The target is a sporulation protein, or possibly one domain of it: MKHRYLAVLLIVVFITGCGEADNTKALSTEVGEPVQRQAEVDEAKQILLSMEEIKDVKGVQYTHLLFLAPDVKQFDRLKLEHVRQEAFQKVKKEYPNAKVHVSTDKKIYMELDKLERKLYDHDISEEELKNKLMKLEEDMKG

The starting minibinder is: ERYYEAYMKFDERTGYYYFFMYFYDRNGRYREARARARAASEAEARAIMAEFERDVIEREIERQ

This is the structural model for those sequences.
Amino acid sequence: MKHRYLAVLLIVVFITGCGEADNTKALSTEVGEPVQRQAEVDEAKQILLSMEEIKDVKGVQYTHLLFLAPDVKQFDRLKLEHVRQEAFQKVKKEYPNAKVHVSTDKKIYMELDKLERKLYDHDISEEELKNKLMKLEEDMKG
Amino acid sequence: ERYYEAYMKFDERTGYYYFFMYFYDRNGRYREARARARAASEAEARAIMAEFERDVIEREIERQ
Repeated sequence: MKHRYLAVLLIVVFITGCGEADNTKALSTEVGEPVQRQAEVDEAKQILLSMEEIKDVKGVQYTHLLFLAPDVKQFDRLKLEHVRQEAFQKVKKEYPNAKVHVSTDKKIYMELDKLERKLYDHDISEEELKNKLMKLEEDMKG
Repeated sequence: ERYYEAYMKFDERTGYYYFFMYFYDRNGRYREARARARAASEAEARAIMAEFERDVIEREIERQ
């Protein structure tokens, strides 16, 4: 079985805000149960963003299915396929039991962006998410 | 033991930094925390992320 990195980000630096308006720095933090786990696909996005060729990435997860669309800085067809293959291999190495779909197609990128926003806003049901991703899977030859 | 993963990502379309944290709360339930903020720099955003993480840890994981 794979070992998961236990990344504990403990920021030691505490800015001394003596009596200053701590109230004005409060985040509007929302806590709840996700429609579907996104932890693995969000880690995968960070992995892909470490690649020099990728300027942004969109991605959504449903169960063990990871859908990722990197926005690549150049559109040379050979370069795009090489980047797609490398991205796939990096994610698959971290998540060998996942079914990984990587596409450099701009249409797929925009569809995943829409799904990310709906998930953030809780504006999609699990059934809707599943149906949209199954259709997206048909559109991707992953 | 209590484990969590936290991520930060800037979104050019909205102009926000988005913060996500995935964790098991003190009752063993799988939870997601999320927030967003504008920041003038990545350094400022990372400071906000640290505040976000600290707040979630204190309120959901460690606090009684």

All structures and effects on binding described here are computed predictions, not laboratory measurements.

Problem: Should we expect Y3H+R29L in the binder to boost binding?

Solution: No, expect a steep decline. Binder Y3 has no steady partner, while R29, on the third strand, forms a salt bridge with target E33. The variant cannot be placed confidently on the target. Losing that charge pair is a plausible cause, though the two changes cannot be separated.

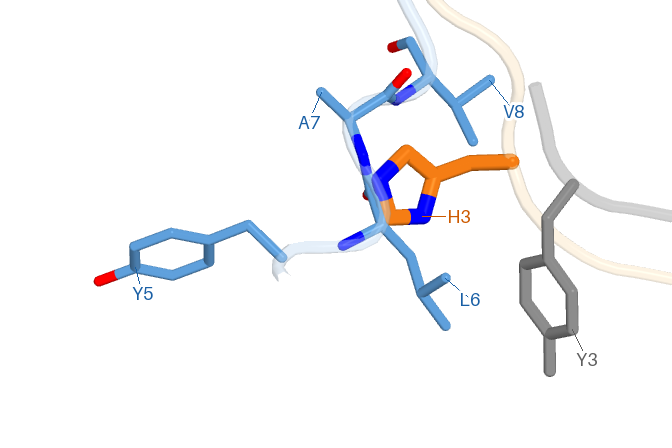
Y3H is overlaid on the earlier pose near target Y5, L6, A7 and V8, with the old side chain gray, the new one orange and target residues blue. Throughout, dashed lines are the polar contacts of just the one model drawn; the text counts only contacts that most of the models share.

Problem: True or false: with R34M, the binder no longer binds as well as the current lead?

Solution: True, it is predicted to bind far less well. Binder R34 pairs its backbone with target E30, forms a salt bridge to that residue, and hydrogen bonds to target H122 and the backbone of Y120. With methionine, no reliable pose emerges. It is long but lacks arginine's charged, hydrogen-bonding tip, which is probably what this site needs.

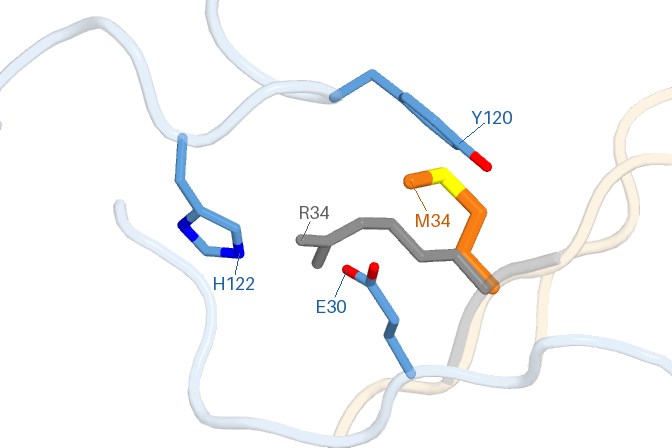
R34M is overlaid on the earlier pose beside target E30, Y120 and H122.

Problem: Is binding diminished in the K9R variant?

Solution: No, predicted binding is enhanced. Binder K9, on the first strand, forms a salt bridge with target D56. Arginine keeps it, rests against target K45 and adds a hydrogen bond to the backbone of target V57. Its broader tip seems to outweigh the cost of lying near the target's positive K45 and K58. This variant becomes the current lead.

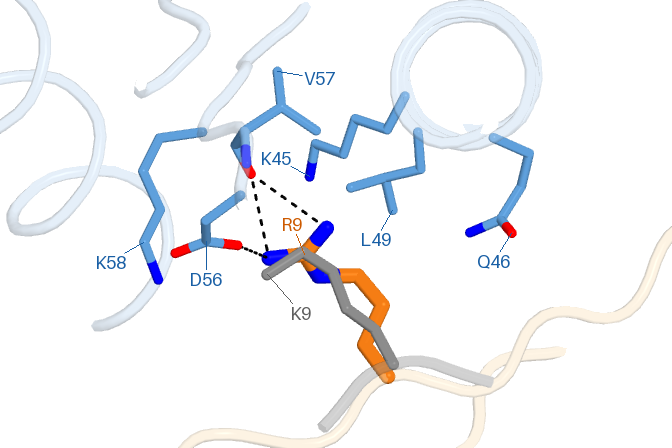
K9R is shown with target K45, L49, D56, V57 and K58.

Problem: Does the E1D+M8R variant gain or lose affinity?

Solution: It gains predicted affinity. Binder position 1 makes no lasting contact before or after, and position 8, on the first strand, only grazes target Q46 with either side chain. The contacts do not explain the gain. Both changes join K9R in the current lead.

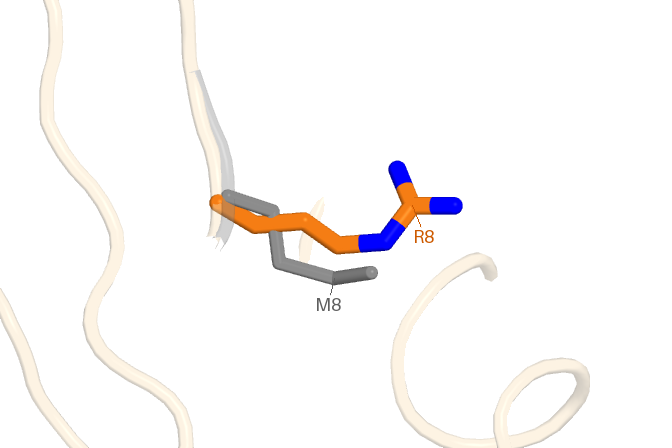
M8R is shown with the old binder laid onto the new pose and no target residue close enough to draw.

Problem: Should we expect R9K+R34Y to boost binding?

Solution: No, a large decline is predicted. Binder R9 lies against target L49 in the current lead, whereas lysine pairs with target D56. Binder Y34 keeps the backbone pairing with target E30 and still touches Y120 and H122, but loses arginine's hydrogen bonds to them. Binder Y30 also loses a hydrogen bond to target R37. Since R9K undoes an earlier gain, both changes may contribute.

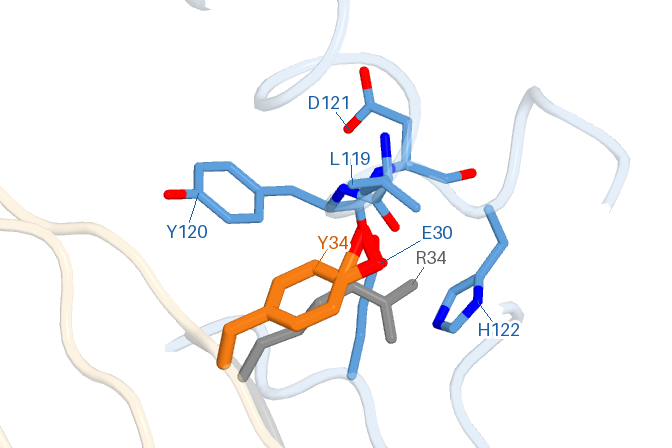
R34Y is shown with target E30, Y120 and H122.

Problem: True or false: R2N+F10I+R34S+D55A binds less well than the current lead?

Solution: True, modelled binding is much weaker, and the pose becomes uncertain. Binder R2 and D55 have no regular target partners, and F10 only brushes target D56. The main suspect is R34S, because serine is too short to reproduce arginine's reach to target Y120 and H122, but the other changes may add to the loss.

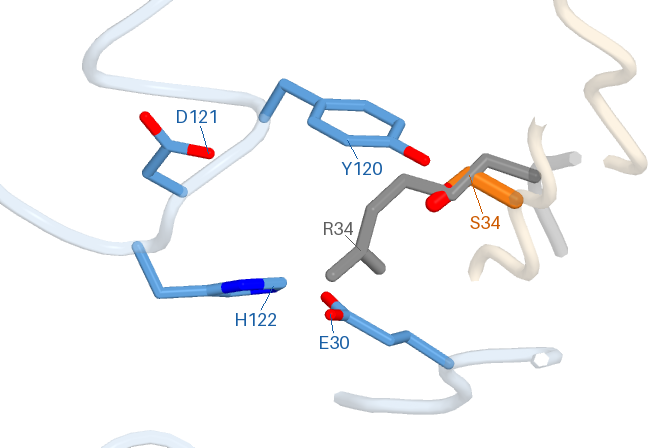
R34S is shown with target E30, Y120, D121 and H122.

Problem: Is binding diminished in the Y3F+A6E+R13A+F23W variant?

Solution: Yes, it is sharply diminished in the prediction, with no dependable placement. Binder R13, in a loop, leans on target M110 and forms a salt bridge with target D113, which alanine cannot do. Binder Y3 and A6 lack steady contacts, and F23 just skims target V31. The missing bridge could explain the result, as could new charge or bulk disturbing the binder's strands.

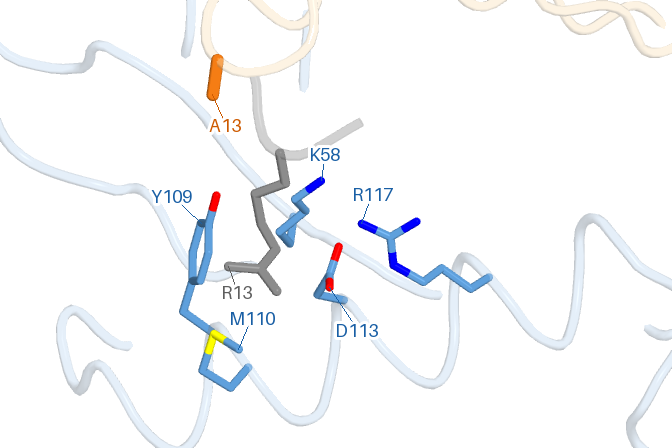
R13A is overlaid on the earlier pose near target M110, D113 and R117.

Problem: Does the R8M+R9V+F10Y+E32S variant gain or lose affinity?

Solution: It loses a great deal of predicted affinity, and no convincing complex forms. Binder R8 and F10 touch the target only lightly, but R9 meets target L49, and E32 pairs its backbone with target G32 while resting on P34. The shorter valine and serine may give up that packing, though no single change can be blamed.

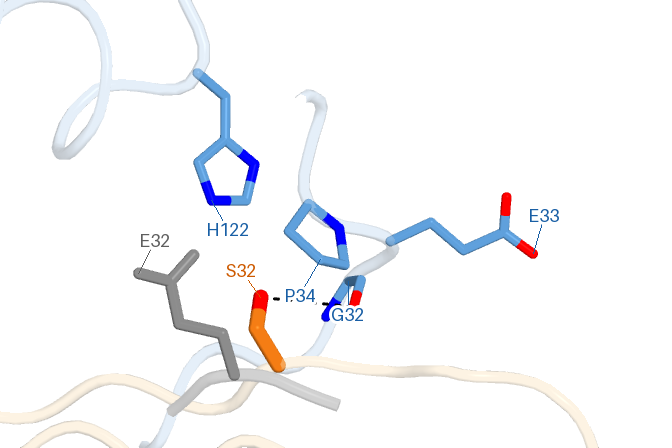
E32S is shown with target G32, E33, P34 and H122.

Problem: Should we expect a boost from R34L+I48E?

Solution: No, expect a severe drop, with the binder's position unresolved. Leucine cannot supply the side-chain hydrogen bonds that binder R34 makes to target Y120 and H122. Meanwhile I48, on the binder's helix, nestles against target L27, where a charged glutamate is a poor chemical match. Either change could be costly.

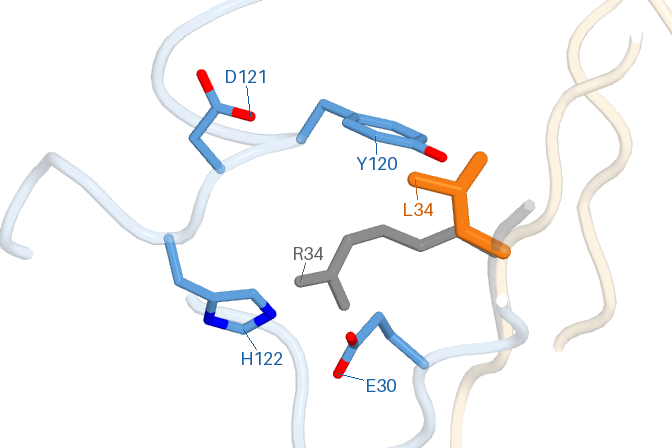
R34L is overlaid on the earlier pose beside target E30, Y120, D121 and H122.

Problem: True or false: with Y7F+F10H+F20I+A35I, binding falls short of the current lead?

Solution: True, computed binding falls far short, and the pose shifts. Binder F7 still lies along target D42, E43 and Q46, but without tyrosine's hydroxyl it loses the hydrogen bond to E43. Binder position 20 gives up its packing against target Y120, and position 10 its faint touch on target D56. Binder I35 gains contacts with target T29 and Y120, yet the salt bridge from binder D11 to target K58 disappears. The gains apparently fail to offset the losses.

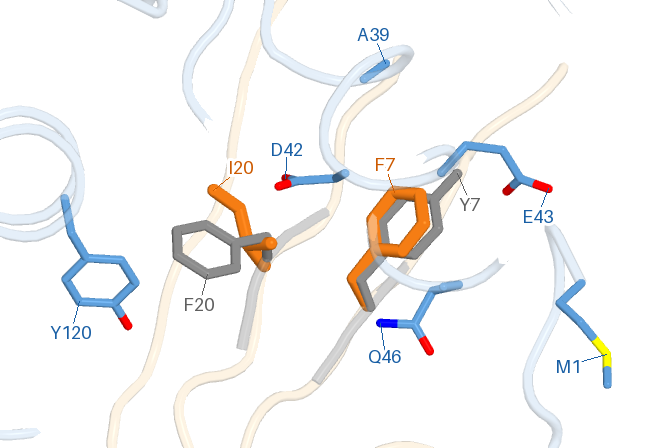
Y7F and F20I are shown with target D42, E43, Q46 and Y120.

Problem: Is binding diminished in the Y30M+R31Y+R34E+E58S variant?

Solution: Yes, predicted binding is greatly diminished, and no pose is trustworthy. Binder E58 has no steady partner, but the rest line the third strand: Y30 meets target P34 and R37, R31 covers target V31 and G32, and R34 pairs with target E30. Glutamate would put a negative charge beside that E30, and methionine cannot replace tyrosine's hydrogen bond to R37. Together the changes probably loosen this strand's grip.

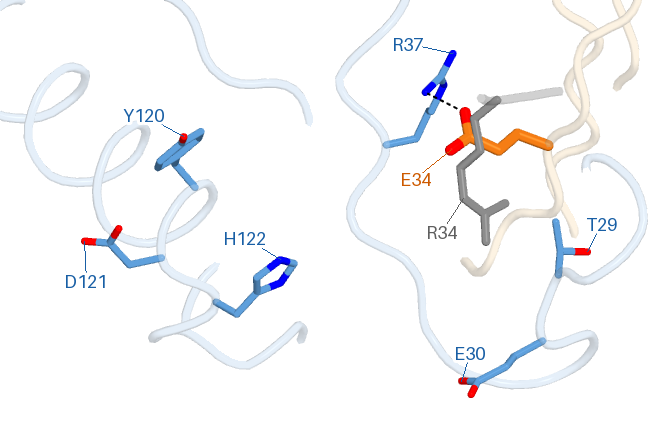
R34E is shown with target T29, E30, R37, Y120 and H122.

Problem: Does the Y3Q+A6N+E32F+A33L variant gain or lose affinity?

Solution: It is predicted to lose heavily. Binder F32 keeps the backbone pairing with target G32 and extends its contacts from target P34 to E30, E33 and H122. Binder positions 3 and 6 remain unengaged, and position 33 stays marginal. However, the pose moves, and binder Y7 leaves target D42 and E43 for Y120. A larger local contact seems to come at the expense of the overall fit.

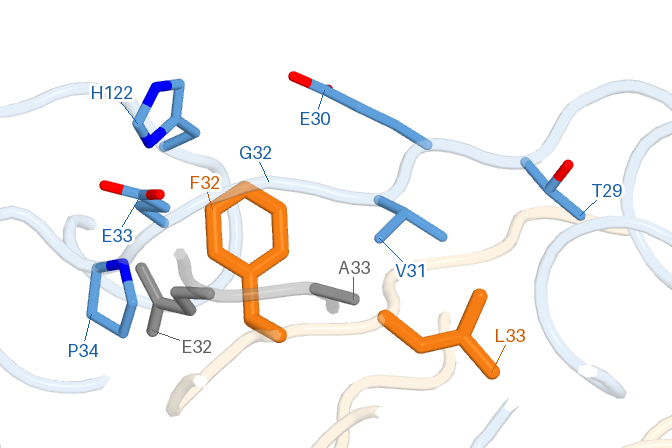
E32F and A33L are shown with target T29 through P34 and H122.

Problem: Should we expect R9K+T14F to boost binding?

Solution: No, expect a large decline. In a shifted pose, binder position 9 trades its contact with target L49 for a salt bridge to target D42, and binder Y7 loses target E43 and Q46. Binder position 14 only brushes target R117, whether threonine or phenylalanine. The result fits a preference for arginine at position 9, although T14F may share the blame.

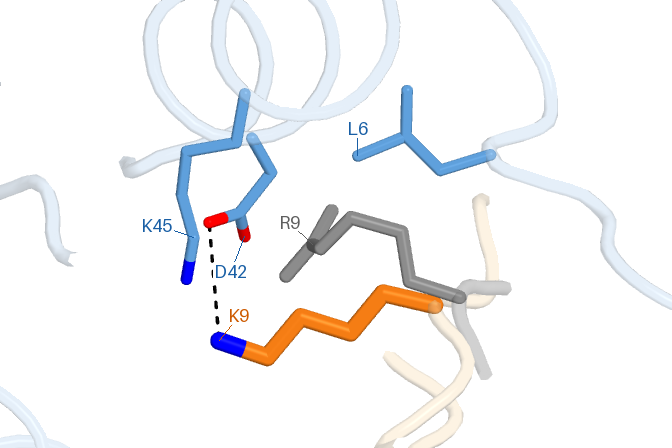
R9K is shown near target L6, D42 and K45, with the old binder laid onto the new pose.

Problem: True or false: with Y3E, the binder no longer binds as well as the current lead?

Solution: False, it is predicted to bind about as well. Neither tyrosine nor glutamate at this loop position holds a steady target contact, which may be why the change matters so little. It is not carried forward.

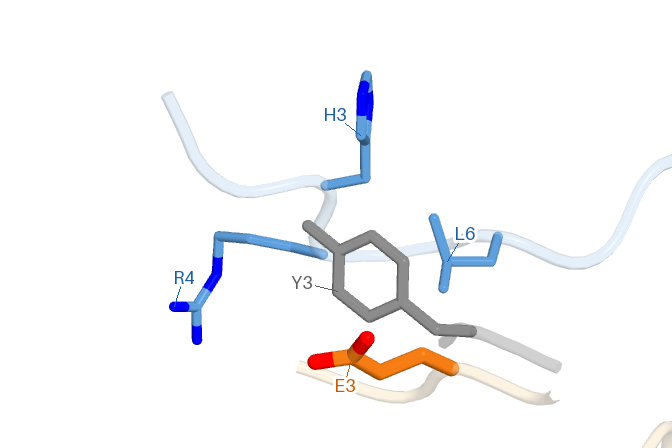
Y3E is shown with target H3, R4 and L6.

Problem: Is binding diminished in the Y3E+F20H+R54M+I61M variant?

Solution: No, modelled binding is enhanced. Binder E3 now forms a salt bridge with target R4, while binder R2 settles against target Y5 and binder Y7 against target M1. Binder H20 touches target Y120 more faintly than phenylalanine does, and helix positions 54 and 61 have no steady contacts before or after. Engaging the target's N-terminus may explain the gain, but Y3E alone is about neutral, so at least one companion change appears to matter. All four enter the current lead.

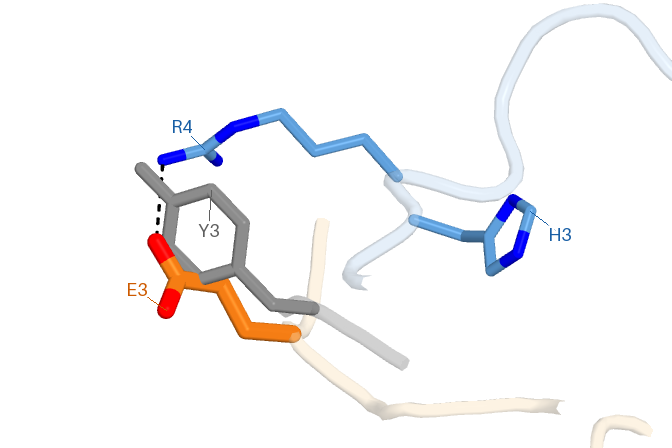
Y3E is shown with target H3 and R4.

Problem: Does the Y30L+R34N+A37M+E62D variant gain or lose affinity?

Solution: It loses much of its predicted affinity and cannot be positioned reliably. Leucine removes the hydrogen bond from binder Y30 to target R37, and asparagine is probably too short to reach target Y120 as binder R34 does. Binder A37 and E62 make only glancing contacts, with target L27 and Y5 respectively, so they are less obvious suspects.

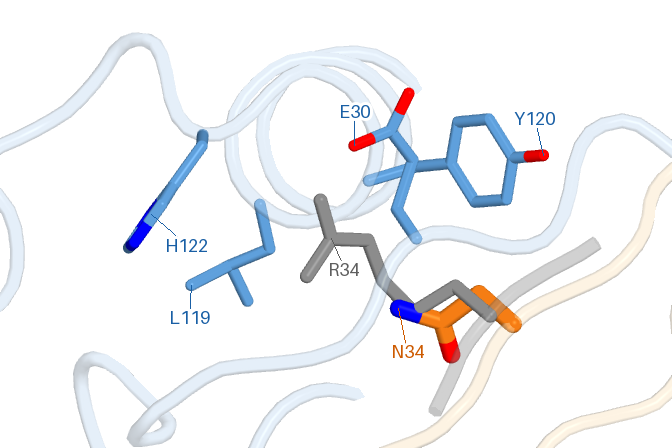
R34N is overlaid on the earlier pose beside target E30, L119, Y120 and H122.

The best design carries E1D+Y3E+M8R+K9R+F20H+R54M+I61M and is predicted to bind far better than the start, with a confidently modelled interface: DREYEAYRRFDERTGYYYFHMYFYDRNGRYREARARARAASEAEARAIMAEFEMDVIEREMERQ

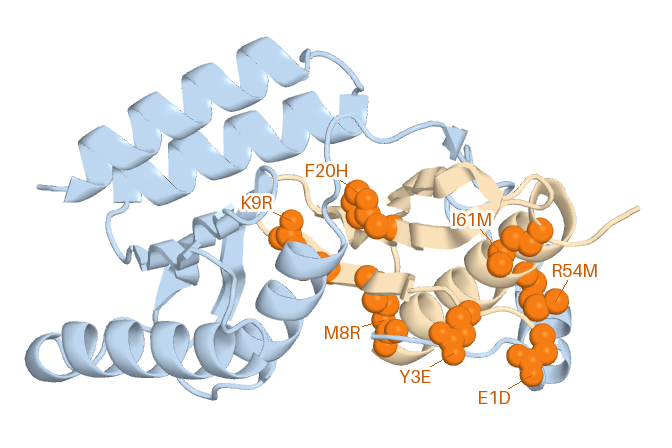
The final complex shows the target in pale blue, the binder in pale orange and the side chains that differ from the start as orange spheres.

The predictions favor a binder whose third strand runs along the target, with binder E32 and R34 pairing backbone to backbone with target G32 and E30. Arginine at position 34 is the clearest side chain to keep, probably because it reaches the backbone of target Y120. Every variant replacing it fares far worse, though only methionine is tested alone.

Nearby, the predictions favor complementary charges: arginine over lysine at binder position 9 facing target D56, binder D11 facing target K58 and R117, and binder R13 facing target D113. Binder tyrosines 7, 22 and 30 combine packing with hydrogen bonds to target E43, D42 and R37 respectively, while hydrophobic binder I48 and F52 cover target L27. The best design also engages the target's N-terminus, where binder E3 pairs with target R4, a contact seen only alongside other changes.

The predictions argue against replacing binder R34 and, less directly because these changes come in groups, against shortening the other interface arginines, removing the tyrosines' hydroxyls, placing a charge against target L27, or adding bulk that wins local contacts while shifting the whole pose.